# Binding the helix and strand face of MecI with an antibody Fv

The binder covers a mixed surface on MecI, the methicillin resistance regulatory protein, a DNA-binding repressor found in staphylococci. Most of it is a helix running from Thr48 to Lys60, where greasy Leu51, Leu53 and Ile56 sit among charged Lys52, Glu59 and Lys60. Thr14 and Glu17 lie at one edge, and the stretch from Arg65 to Tyr74 at another.

All structures here were modelled, and each verdict on binding was read from a computed interface, never from an experiment.

The binder is an antibody Fv, numbered sequentially along each chain. No settled placement on the target was predicted for the starting design.

Target, MecI: MGKKQNKSTQMKPTDGEQEILSALWALEKATVRQVYTELSGKRDVGYTTVLKLMQIMFEKGLLDRDETSRSHMYWPRQKAQVTQRRLVNDFVQKVFGGSTGKLVLNALSTKKATPAEIADIRKMLDEMGADE

Starting design, heavy and light chains: VH: EVQLQQSGAELVRPGALVKLSCKASGFTISTYFMHWVKQRPEQGLEWIGRIYPLEDYKIYDPKFQGKASITADTSSNTAYLQLSSLTSEDTAVYYCARVLSLTEDDYLDYWGQGTSVTVSS VL: DIQMTQSPASLSVSVGETVTITCRASENIGNKLAWYQQKQGKSPQLLVYAASNLADGVPSRFSGSGSGTQYSLKINSLQSEDFGNYYCQHANFDSPITFGGGTKLEIK

Structure prediction before any mutation:
């Protein structure tokens, strides 16, 4: 009791949780101390905040944990691609009224893509058109 | 100085709803687990639940599911306990408490003064 | 749920005596145990955390010990201000918190 929520691993992470997931995707498997070190190198963050978030994320089913040592090792339950797709879909629905096209146009208008990125985007669009 | 100031005593009727407050000073509640504990007259301590306000993450003892609702308002640095469908069994003193921040586990290092709730017909 | 069995339920003792209160957990709790003191009409106060660490401001006549399922709070040279109730608590974050039933300490 008081373990994991009824809902499965399909929960959407909060901003703080996403930051921890991103660190863990880079580290693959890490202790709270290692995640804290990664994040504090980029911005001001408290150790106890990282500790409590990772405990919560384990209870919510966003992380898995190896409990065999005093310093628990954590890793993300879901791969980065799965989580990123969920965040994008939620953002499209909430901000752009379900319009993927509006999201893409806004992203490209706001920040310049590199020539390599443009080539990748063109290739993706061509592949989508071939399916029609 | 760390302090938890709880709202005043409540005299309420059966079936009513009451909302108790716990205002923190000397620290910011957003990154602390805040706990609620019940103590009936001449009885021991019963844990109700806890909240981590930054994430709005709450856990309740099963006995209080449907009875208690824990919330927090980080802008006012205040935690709340709402009790619904009150009966004589809810007559008790209710404490809020803070978790000792240096550990992984729930040691309650600061307690509010308690709020007395009396349910009478 | 982890059940905490605390004994004795009450004690009547004289100032200057040494008192031991015990707490048994229904399973190994890995020293994740706290002791609280509640004086008449007051809120509880943390005495001991992680089985044996004294909280700030707690007199050294108090000590916690134990491991596994068995834990004790010892009060050496009891003072008149030590009158009140004492509670143990398992503190494991992964489980619902439970308290012992309490020990009422009365001064003769």
């Amino acid at each position: 009791m008081g373990k994991k929520q009824n809902k499965s691993t399909q929960m959407k992470p909060t901003d703080g949780e996403q930051e921890i997931l991103s660190a863990l995707w880079a580290l693959e498997k890490a202790t709270v101390r290692q995640v804290y070190t990664e994040l504090s190198g980029k911005r001001d963050v408290g150790y106890t905040t990282v500790l409590k978030l990772m405990q919560i994320m384990f209870e919510k089913g966003l992380l898995d944990r190896d409990e065999t040592s005093r310093s628990h090792m954590y890793w993300p339950r879901q791969k980065a691609q799965v989580t990123q797709r969920r965040l994008v879909n939620d953002f499209v629905q909430k901000v752009f009224g379900g319009s993927t096209g509006k999201l893409v146009l806004n992203a490209l208008s706001t920040k310049k893509a590199t020539p390599a990125e443009i080539a990748d985007i063109r290739k993706m669009l061509d592949e989508m058109g071939a399916d029609e | 100085e760390v302090q938890l100031q709880q709202s005043g005593a409540e005299l309420v009727r059966p079936g009513a709803l009451v909302k108790l407050s716990c205002k923190a000073s000397g620290f910011t509640i957003s990154t602390y687990f805040m706990h609620w504990v019940k103590q009936r007259p001449e009885q021991g301590l019963e844990w109700i639940g806890r909240i981590y306000p930054l994430e709005d993450y709450k856990i309740y003892d099963p006995k209080f599911q449907g009875k208690a609702s824990i919330t927090a308002d980080t802008s006012s640095n205040t935690a709340y306990l709402q009790l619904s469908s009150l009966t004589s069994e809810d007559t008790a003193v209710y404490y809020c408490a803070r978790v000792l921040s240096l550990t992984e586990d729930d040691y309650l290092d600061y307690w509010g003064q308690g709020t007395s709730v009396t349910v009478s017909s | 749920d982890i059940q905490m069995t605390q004994s004795p339920a009450s004690l009547s003792v004289s100032v200057g005596e040494t008192v031991t209160i015990t707490c048994r957990a229904s399973e190994n709790i890995g020293n994740k145990l706290a002791w609280y003191q509640q004086k008449q009409g007051k809120s509880p106060q943390l005495l001991v955390y992680a089985a044996s660490n004294l909280a700030d401001g707690v007199p050294s006549r108090f000590s916690g010990s134990g491991s596994g399922t068995q834990y004790s709070l010892k009060i050496n040279s009891l003072q008149s201000e030590d009158f009140g109730n004492y509670y143990c608590q398992h503190a494991n974050f992964d489980s619902p918190i439970t308290f012992g039933g309490g020990t009422k300490l009365e001064i003769k």

## Heavy-chain Y57H + light-chain D94S + light-chain P96F

The first mutant changed heavy-chain Tyr57 in CDR-H2 to histidine, and light-chain Asp94 and Pro96 in CDR-L3 to serine and phenylalanine. The parent sequence had no reliable pose, so no contacts could be assigned to the old residues. The mutant was predicted to bind more weakly, and the parent stayed in place. It had no dependable pose either, so the contacts offer no explanation.

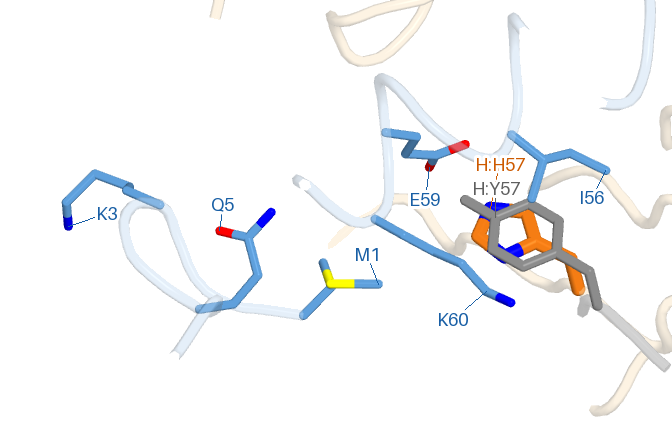
Heavy-chain Y57H near target residues Lys3, Ile56, Glu59 and Lys60, with the old side chain in gray, the new one in orange and the target in blue. These views use one predicted model apiece and draw its polar contacts as dashes; the description keeps to bonds found in a majority of the models.

## Heavy-chain E104D

This mutant shortened heavy-chain Glu104, in CDR-H3, to aspartate. The charge stayed the same and the side chain lost one carbon. The old residue still had no assignable contacts. Computed binding went down, and the parent sequence was kept. With neither version confidently placed, the cause remains open.

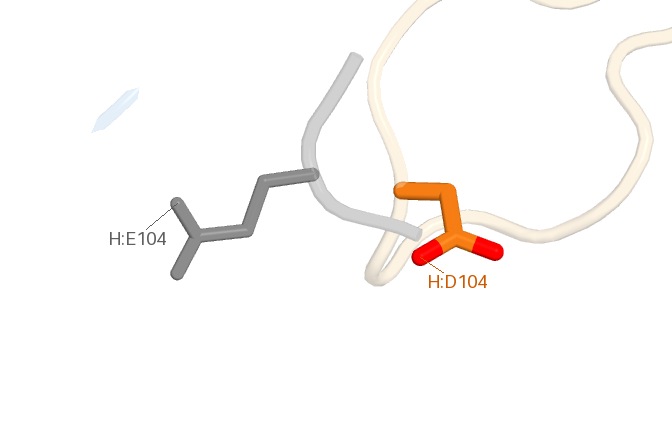
Heavy-chain E104D, with the parent laid onto the mutant's pose and no target residue close enough to be drawn.

## Heavy-chain Y52F

Here heavy-chain Tyr52, in CDR-H2, lost its hydroxyl and became phenylalanine. Its earlier contacts were unknown. The mutant was predicted to bind more tightly and became the new parent sequence. Phe52 now lay against the target's Lys52 and Ile56. A fully nonpolar ring probably suits the greasy side chain of Ile56.

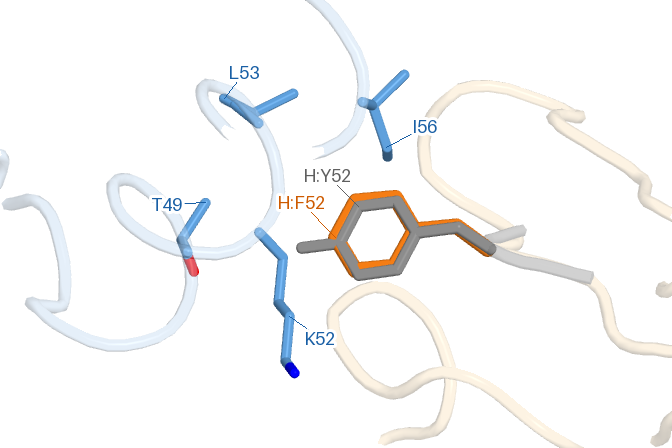
Heavy-chain Y52F near target residues Thr49, Lys52, Leu53 and Ile56.

## Heavy-chain E104D, beside Phe52

The same shortening was tried in the new parent, where Glu104 packed against the target's Leu51 and its backbone hydrogen-bonded to Gln55. This time computed binding went down sharply, and the parent was unchanged. The mutant had no trustworthy pose, so both contacts were lost from view. The shorter side chain may have reached Leu51 less well, but the model does not show this directly.

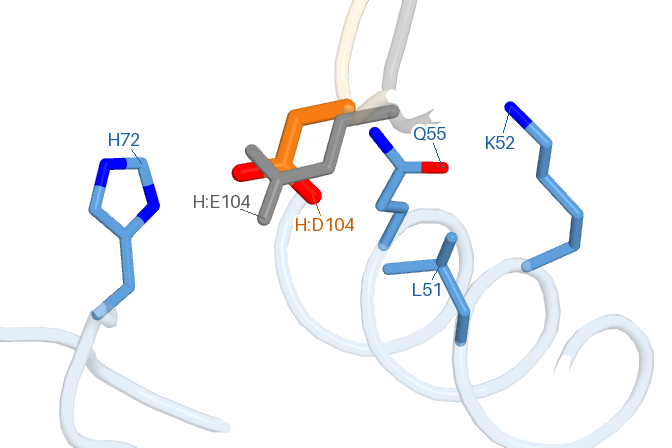
Heavy-chain E104D near target residues Leu51, Lys52, Gln55 and His72.

## Heavy-chain V99D + light-chain G30Y + light-chain F93N

Three loops changed together. Heavy-chain Val99, in CDR-H3, had only grazed the target's Lys52. Light-chain Gly30, in CDR-L1, had no steady contact, and light-chain Phe93, in CDR-L3, packed on Gln55. The mutant was predicted to bind more tightly, and all three changes were carried forward.

The binder shifted on the target. Asp99 formed a salt bridge with Lys52, Tyr30 rested on Thr68, and Asn93 hydrogen-bonded to Glu67, packed on Phe58 and made a backbone-to-backbone hydrogen bond with Lys3. Heavy-chain Phe33 gained packing on Gln55, while light-chain Asp94 lost a salt bridge with Arg65. The opposite charges of Asp99 and Lys52 are a plausible source of the gain, but the three changes were never separated.

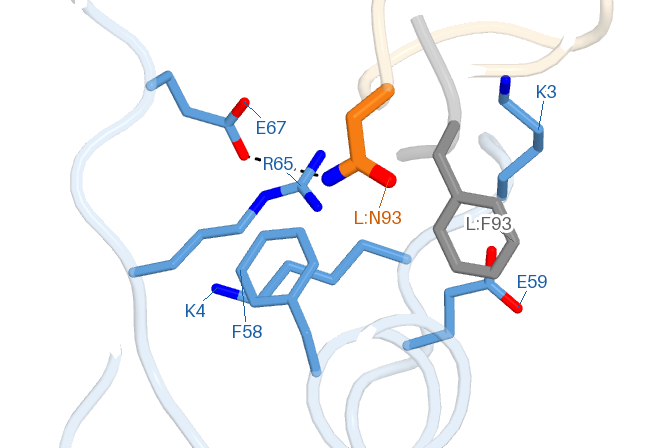
Light-chain F93N, with the parent laid onto the mutant's pose, near target residues Lys3, Phe58, Arg65 and Glu67.

## Heavy-chain Y57G

Heavy-chain Tyr57 now packed on the target's Ile56 and Lys60 and hydrogen-bonded to Glu59. The change to glycine removed the whole side chain. The mutant was predicted to bind far more weakly, so Tyr57 stayed. No reliable pose remained. Glycine has neither a ring to cover Ile56 nor a hydroxyl to offer Glu59, which probably explains much of the loss.

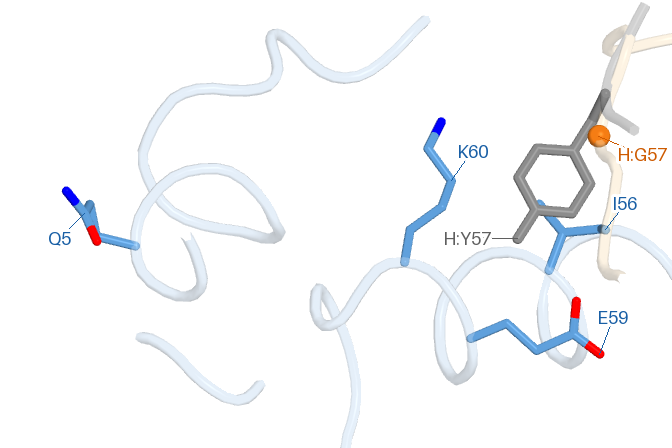
Heavy-chain Y57G near target residues Ile56, Glu59 and Lys60.

## Heavy-chain E104D, beside Asp99

The shortening of Glu104 was tested once more, in the shifted pose. There Glu104 packed on the target's Val32, Leu51, His72 and Tyr74, with hydrogen bonds to His72 and Tyr74. Computed binding went up, and Asp104 entered the parent sequence.

Asp104 kept the hydrogen bonds to His72 and Tyr74, gained a salt bridge with Arg65, and made backbone hydrogen bonds to Gln55 and Arg65. It gave up the packing on Val32. The new pairing with Arg65 is the likeliest benefit. The same change had failed in two earlier parents, so its value seems to depend on the surrounding pose.

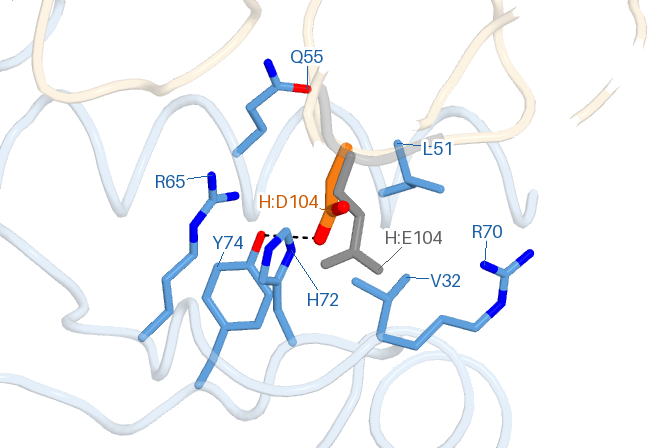
Heavy-chain E104D near target residues Val32, Leu51, Gln55, Arg65, His72 and Tyr74.

## Heavy-chain F33Y + L100I + S101R + light-chain D94E

Heavy-chain Phe33, in CDR-H1, packed on the target's Lys52, Gln55 and Ile56. In CDR-H3, the backbone of Leu100 hydrogen-bonded to Lys52, and Ser101 lightly touched Thr48 and Leu51. Light-chain Asp94 grazed Gly2. The mutant was predicted to bind far more weakly, and the parent was retained. No confident placement survived. Arginine at 101 would bring positive charge near Lys52, a possible problem, but four changes at once leave the cause unresolved.

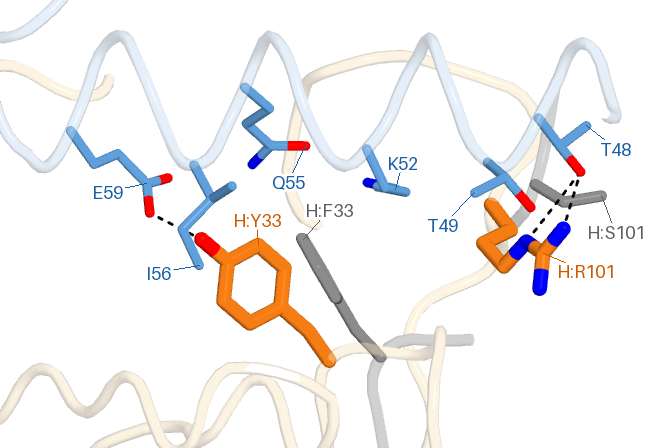
Heavy-chain F33Y and S101R near target residues Thr48, Lys52, Gln55 and Ile56.

## Heavy-chain E55G + Y57I + L102M

Heavy-chain Glu55, in CDR-H2, hydrogen-bonded to the target's Thr14, packed on Thr14, Glu17 and Leu53, and formed a salt bridge with Lys60, despite sitting near the like charge of Glu17. Tyr57 covered Ile56, Glu59 and Lys60, and Leu102 barely met Leu51. Computed binding dropped steeply, and the parent stood. The pose was no longer reliable. Glycine cannot pair with Lys60 and isoleucine cannot hydrogen-bond to Glu59, so either loss could have contributed.

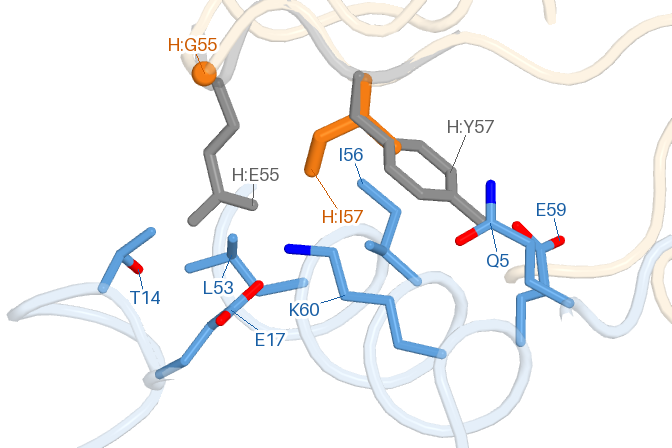
Heavy-chain E55G and Y57I, with the mutant laid onto the parent's pose, near target residues Thr14, Glu17, Glu59 and Lys60.

## Heavy-chain F33Y

This mutant added only a hydroxyl to heavy-chain Phe33, which packed on the target's Lys52, Gln55 and Ile56. It was predicted to bind far more weakly, and Phe33 was kept. The interface was again poorly defined. The added polar group probably fits badly beside Ile56. The change was harmful by itself, so it could account for the earlier four-change loss without clearing its companions.

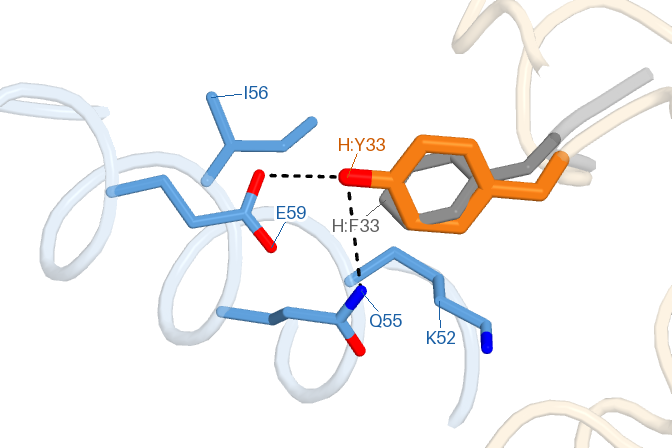
Heavy-chain F33Y near target residues Lys52, Gln55, Ile56 and Glu59.

## Heavy-chain T103S

Heavy-chain Thr103, in CDR-H3, touched the target through a backbone hydrogen bond to Lys52. Serine removed one methyl group. Computed binding held about level, and the parent was left as it was. Ser103 made the same backbone hydrogen bond, which fits a position where the side chain matters little.

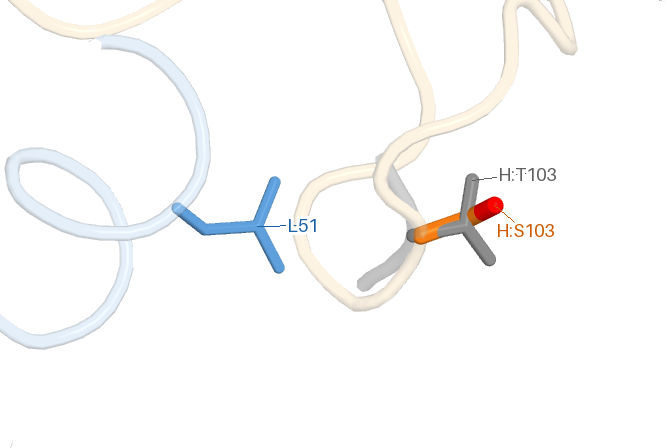
Heavy-chain T103S near target residue Leu51.

## Heavy-chain R50V + D104L + light-chain A91F + P96I

Heavy-chain Arg50, in CDR-H2, formed a salt bridge with the target's Glu59 while lying near like-charged Lys3. Asp104 held Arg65, His72 and Tyr74. Light-chain Ala91 and Pro96, in CDR-L3, only brushed the target's first three residues. The mutant was predicted to bind much more weakly, and none of its changes was kept.

The binder took a different pose. Leu104 packed on Lys52 and Leu53, while Val50, Phe91 and Ile96 had no steady contacts. Uncharged side chains at 50 and 104 could not keep the salt bridges with Glu59 and Arg65, a likely but unseparated cause.

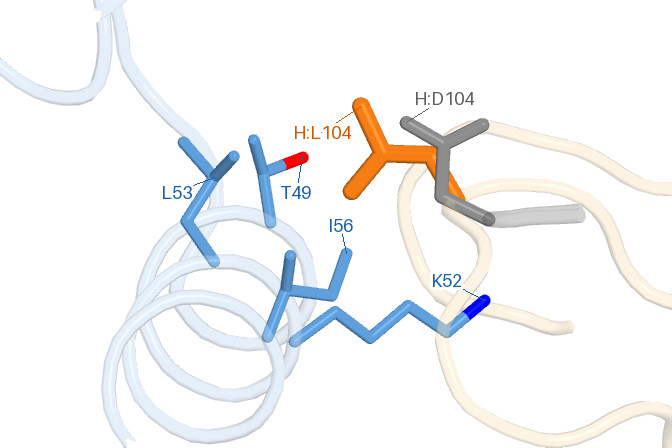
Heavy-chain D104L, with the parent laid onto the mutant's pose, near target residues Thr49, Lys52, Leu53 and Ile56.

## Heavy-chain S101R + light-chain K32I + S95D

Heavy-chain Ser101 lightly touched the target's Thr48 and Leu51. Light-chain Lys32, in CDR-L1, paired with Glu67 and hydrogen-bonded to His72, though Arg65 was a like charge nearby. Light-chain Ser95 skimmed Gly2 and Lys3. Computed binding fell heavily, and the parent remained. No dependable pose was left. Isoleucine cannot replace the charge pairing with Glu67, but the three effects cannot be told apart.

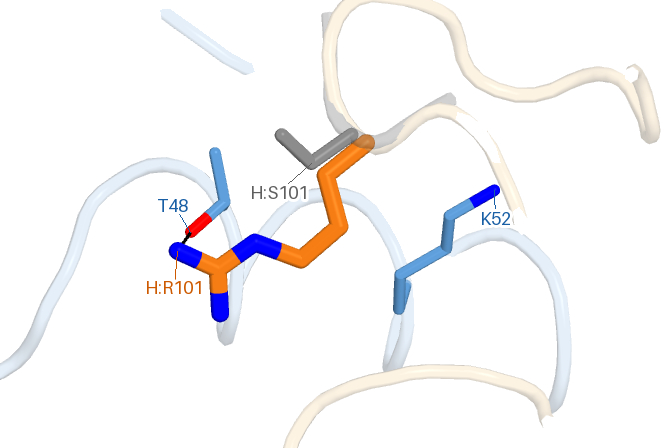
Heavy-chain S101R near target residues Thr48 and Lys52.

## Heavy-chain Y57R + I59L + light-chain D94S + S95T

Heavy-chain Tyr57 packed on the target's Ile56, Glu59 and Lys60 and hydrogen-bonded to Glu59, while Ile59 packed on Lys3. Light-chain Asp94 and Ser95 made only slight contacts with the target's first residues. The mutant was predicted to bind far more weakly, so the parent was not replaced. Its pose was unreliable. Arg57 may have been repelled by Lys60, although Glu59 offers an opposite charge, and the other changes blur the picture.

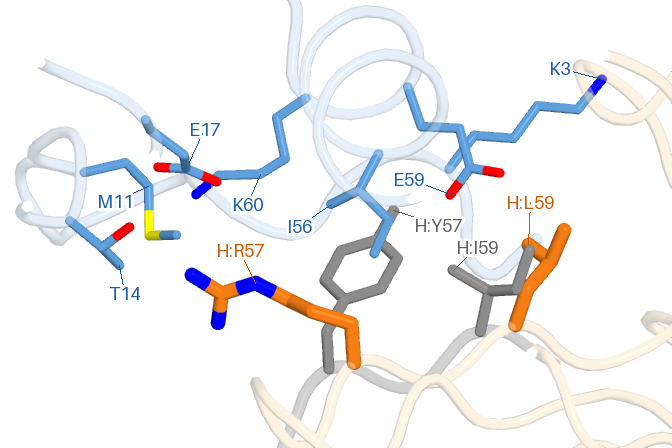
Heavy-chain Y57R and I59L near target residues Lys3, Ile56, Glu59 and Lys60.

## Heavy-chain Y57S

Serine kept a hydroxyl at heavy-chain position 57 but removed the ring that packed on the target's Ile56, Glu59 and Lys60. Computed binding went down, and Tyr57 was retained. Ser57 only grazed Ile56, and the hydrogen bond to Glu59 was gone. A small polar side chain probably covers too little of this patch.

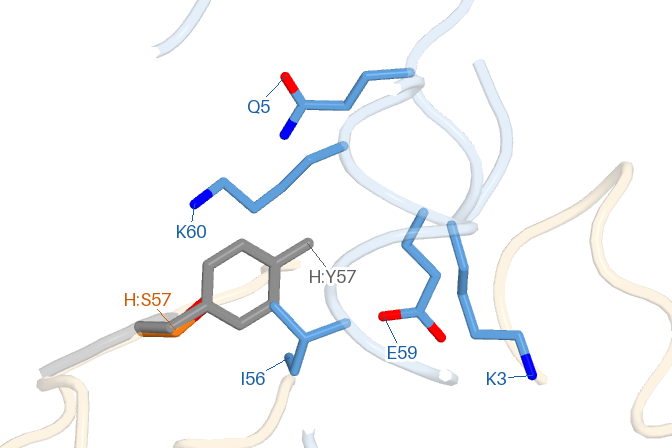
Heavy-chain Y57S near target residues Ile56, Glu59 and Lys60.

## Heavy-chain F33L + L102F + T103S + light-chain S95P

Heavy-chain Phe33 packed on the target's Lys52, Gln55 and Ile56, Leu102 grazed Leu51, and the backbone of Thr103 hydrogen-bonded to Lys52. Light-chain Ser95 touched Gly2 and Lys3. The mutant was predicted to bind more tightly, and all four changes joined the parent sequence.

Leu33 packed only on Ile56, Phe102 still barely met Leu51, Ser103 kept its backbone hydrogen bond, and Pro95 brushed Glu59. Elsewhere, heavy-chain Thr31 gained packing on Thr49, Leu54 packed on Leu53, and the backbone of Ser101 hydrogen-bonded to Thr48. Asp106 lost a salt bridge with Lys3 but also moved away from like-charged Glu59. These gains may outweigh the losses, but no single change can be credited.

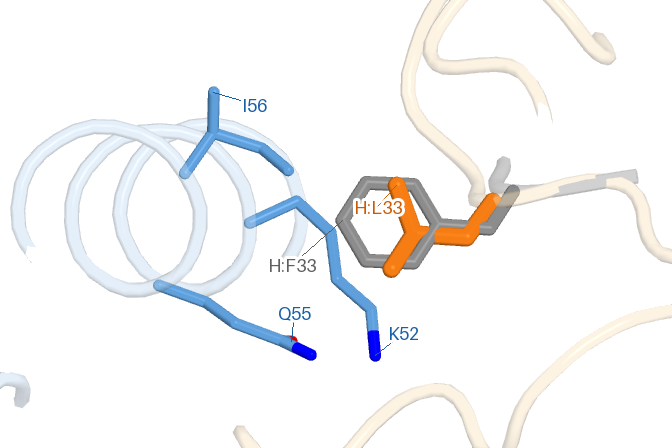
Heavy-chain F33L near target residues Lys52, Gln55 and Ile56.

## The final design

The last parent sequence was the best overall, with far tighter predicted binding than the start and a moderately confident modelled interface.

Final design, heavy and light chains: VH: EVQLQQSGAELVRPGALVKLSCKASGFTISTYLMHWVKQRPEQGLEWIGRIFPLEDYKIYDPKFQGKASITADTSSNTAYLQLSSLTSEDTAVYYCARDLSFSDDDYLDYWGQGTSVTVSS VL: DIQMTQSPASLSVSVGETVTITCRASENIYNKLAWYQQKQGKSPQLLVYAASNLADGVPSRFSGSGSGTQYSLKINSLQSEDFGNYYCQHANNDPPITFGGGTKLEIK

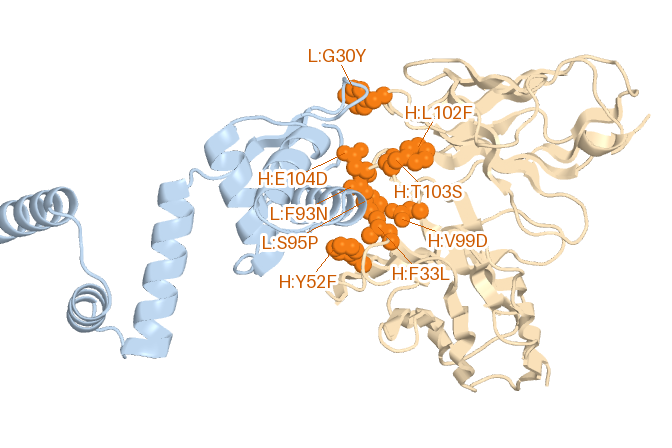
The whole final complex, with the target in pale blue, the binder in pale orange and the side chains that differ from the start as orange spheres.

## What this target wants from a binder

The predictions favored a nonpolar heavy-chain patch over the target's Ile56. Phenylalanine suited position 52. At position 33, phenylalanine and leucine both appeared in well-ranked designs, while tyrosine alone was very costly. Position 57 favored tyrosine: glycine and serine each weakened computed binding alone, and histidine, isoleucine and arginine appeared only in weaker combinations.

Around that patch, the predictions favored matched charges. Heavy-chain Asp99 faced Lys52, Glu55 faced Lys60, Arg50 faced Glu59, and Asp104 and Asp105 faced Arg65; light-chain Lys32 faced Glu67. Support for Asp99, Glu55, Arg50 and Lys32 came from combined changes, and Asp105 was never varied. Asp104 helped only once the pose had shifted, so a failed change there may deserve another test in a new parent.

Heavy-chain position 103 tolerated threonine or serine, as its contact came from the backbone. The predictions advise against adding a hydroxyl at position 33, shrinking Tyr57, or removing several charged partners together. Arginine at position 101 is also suspect, though it was never tested alone.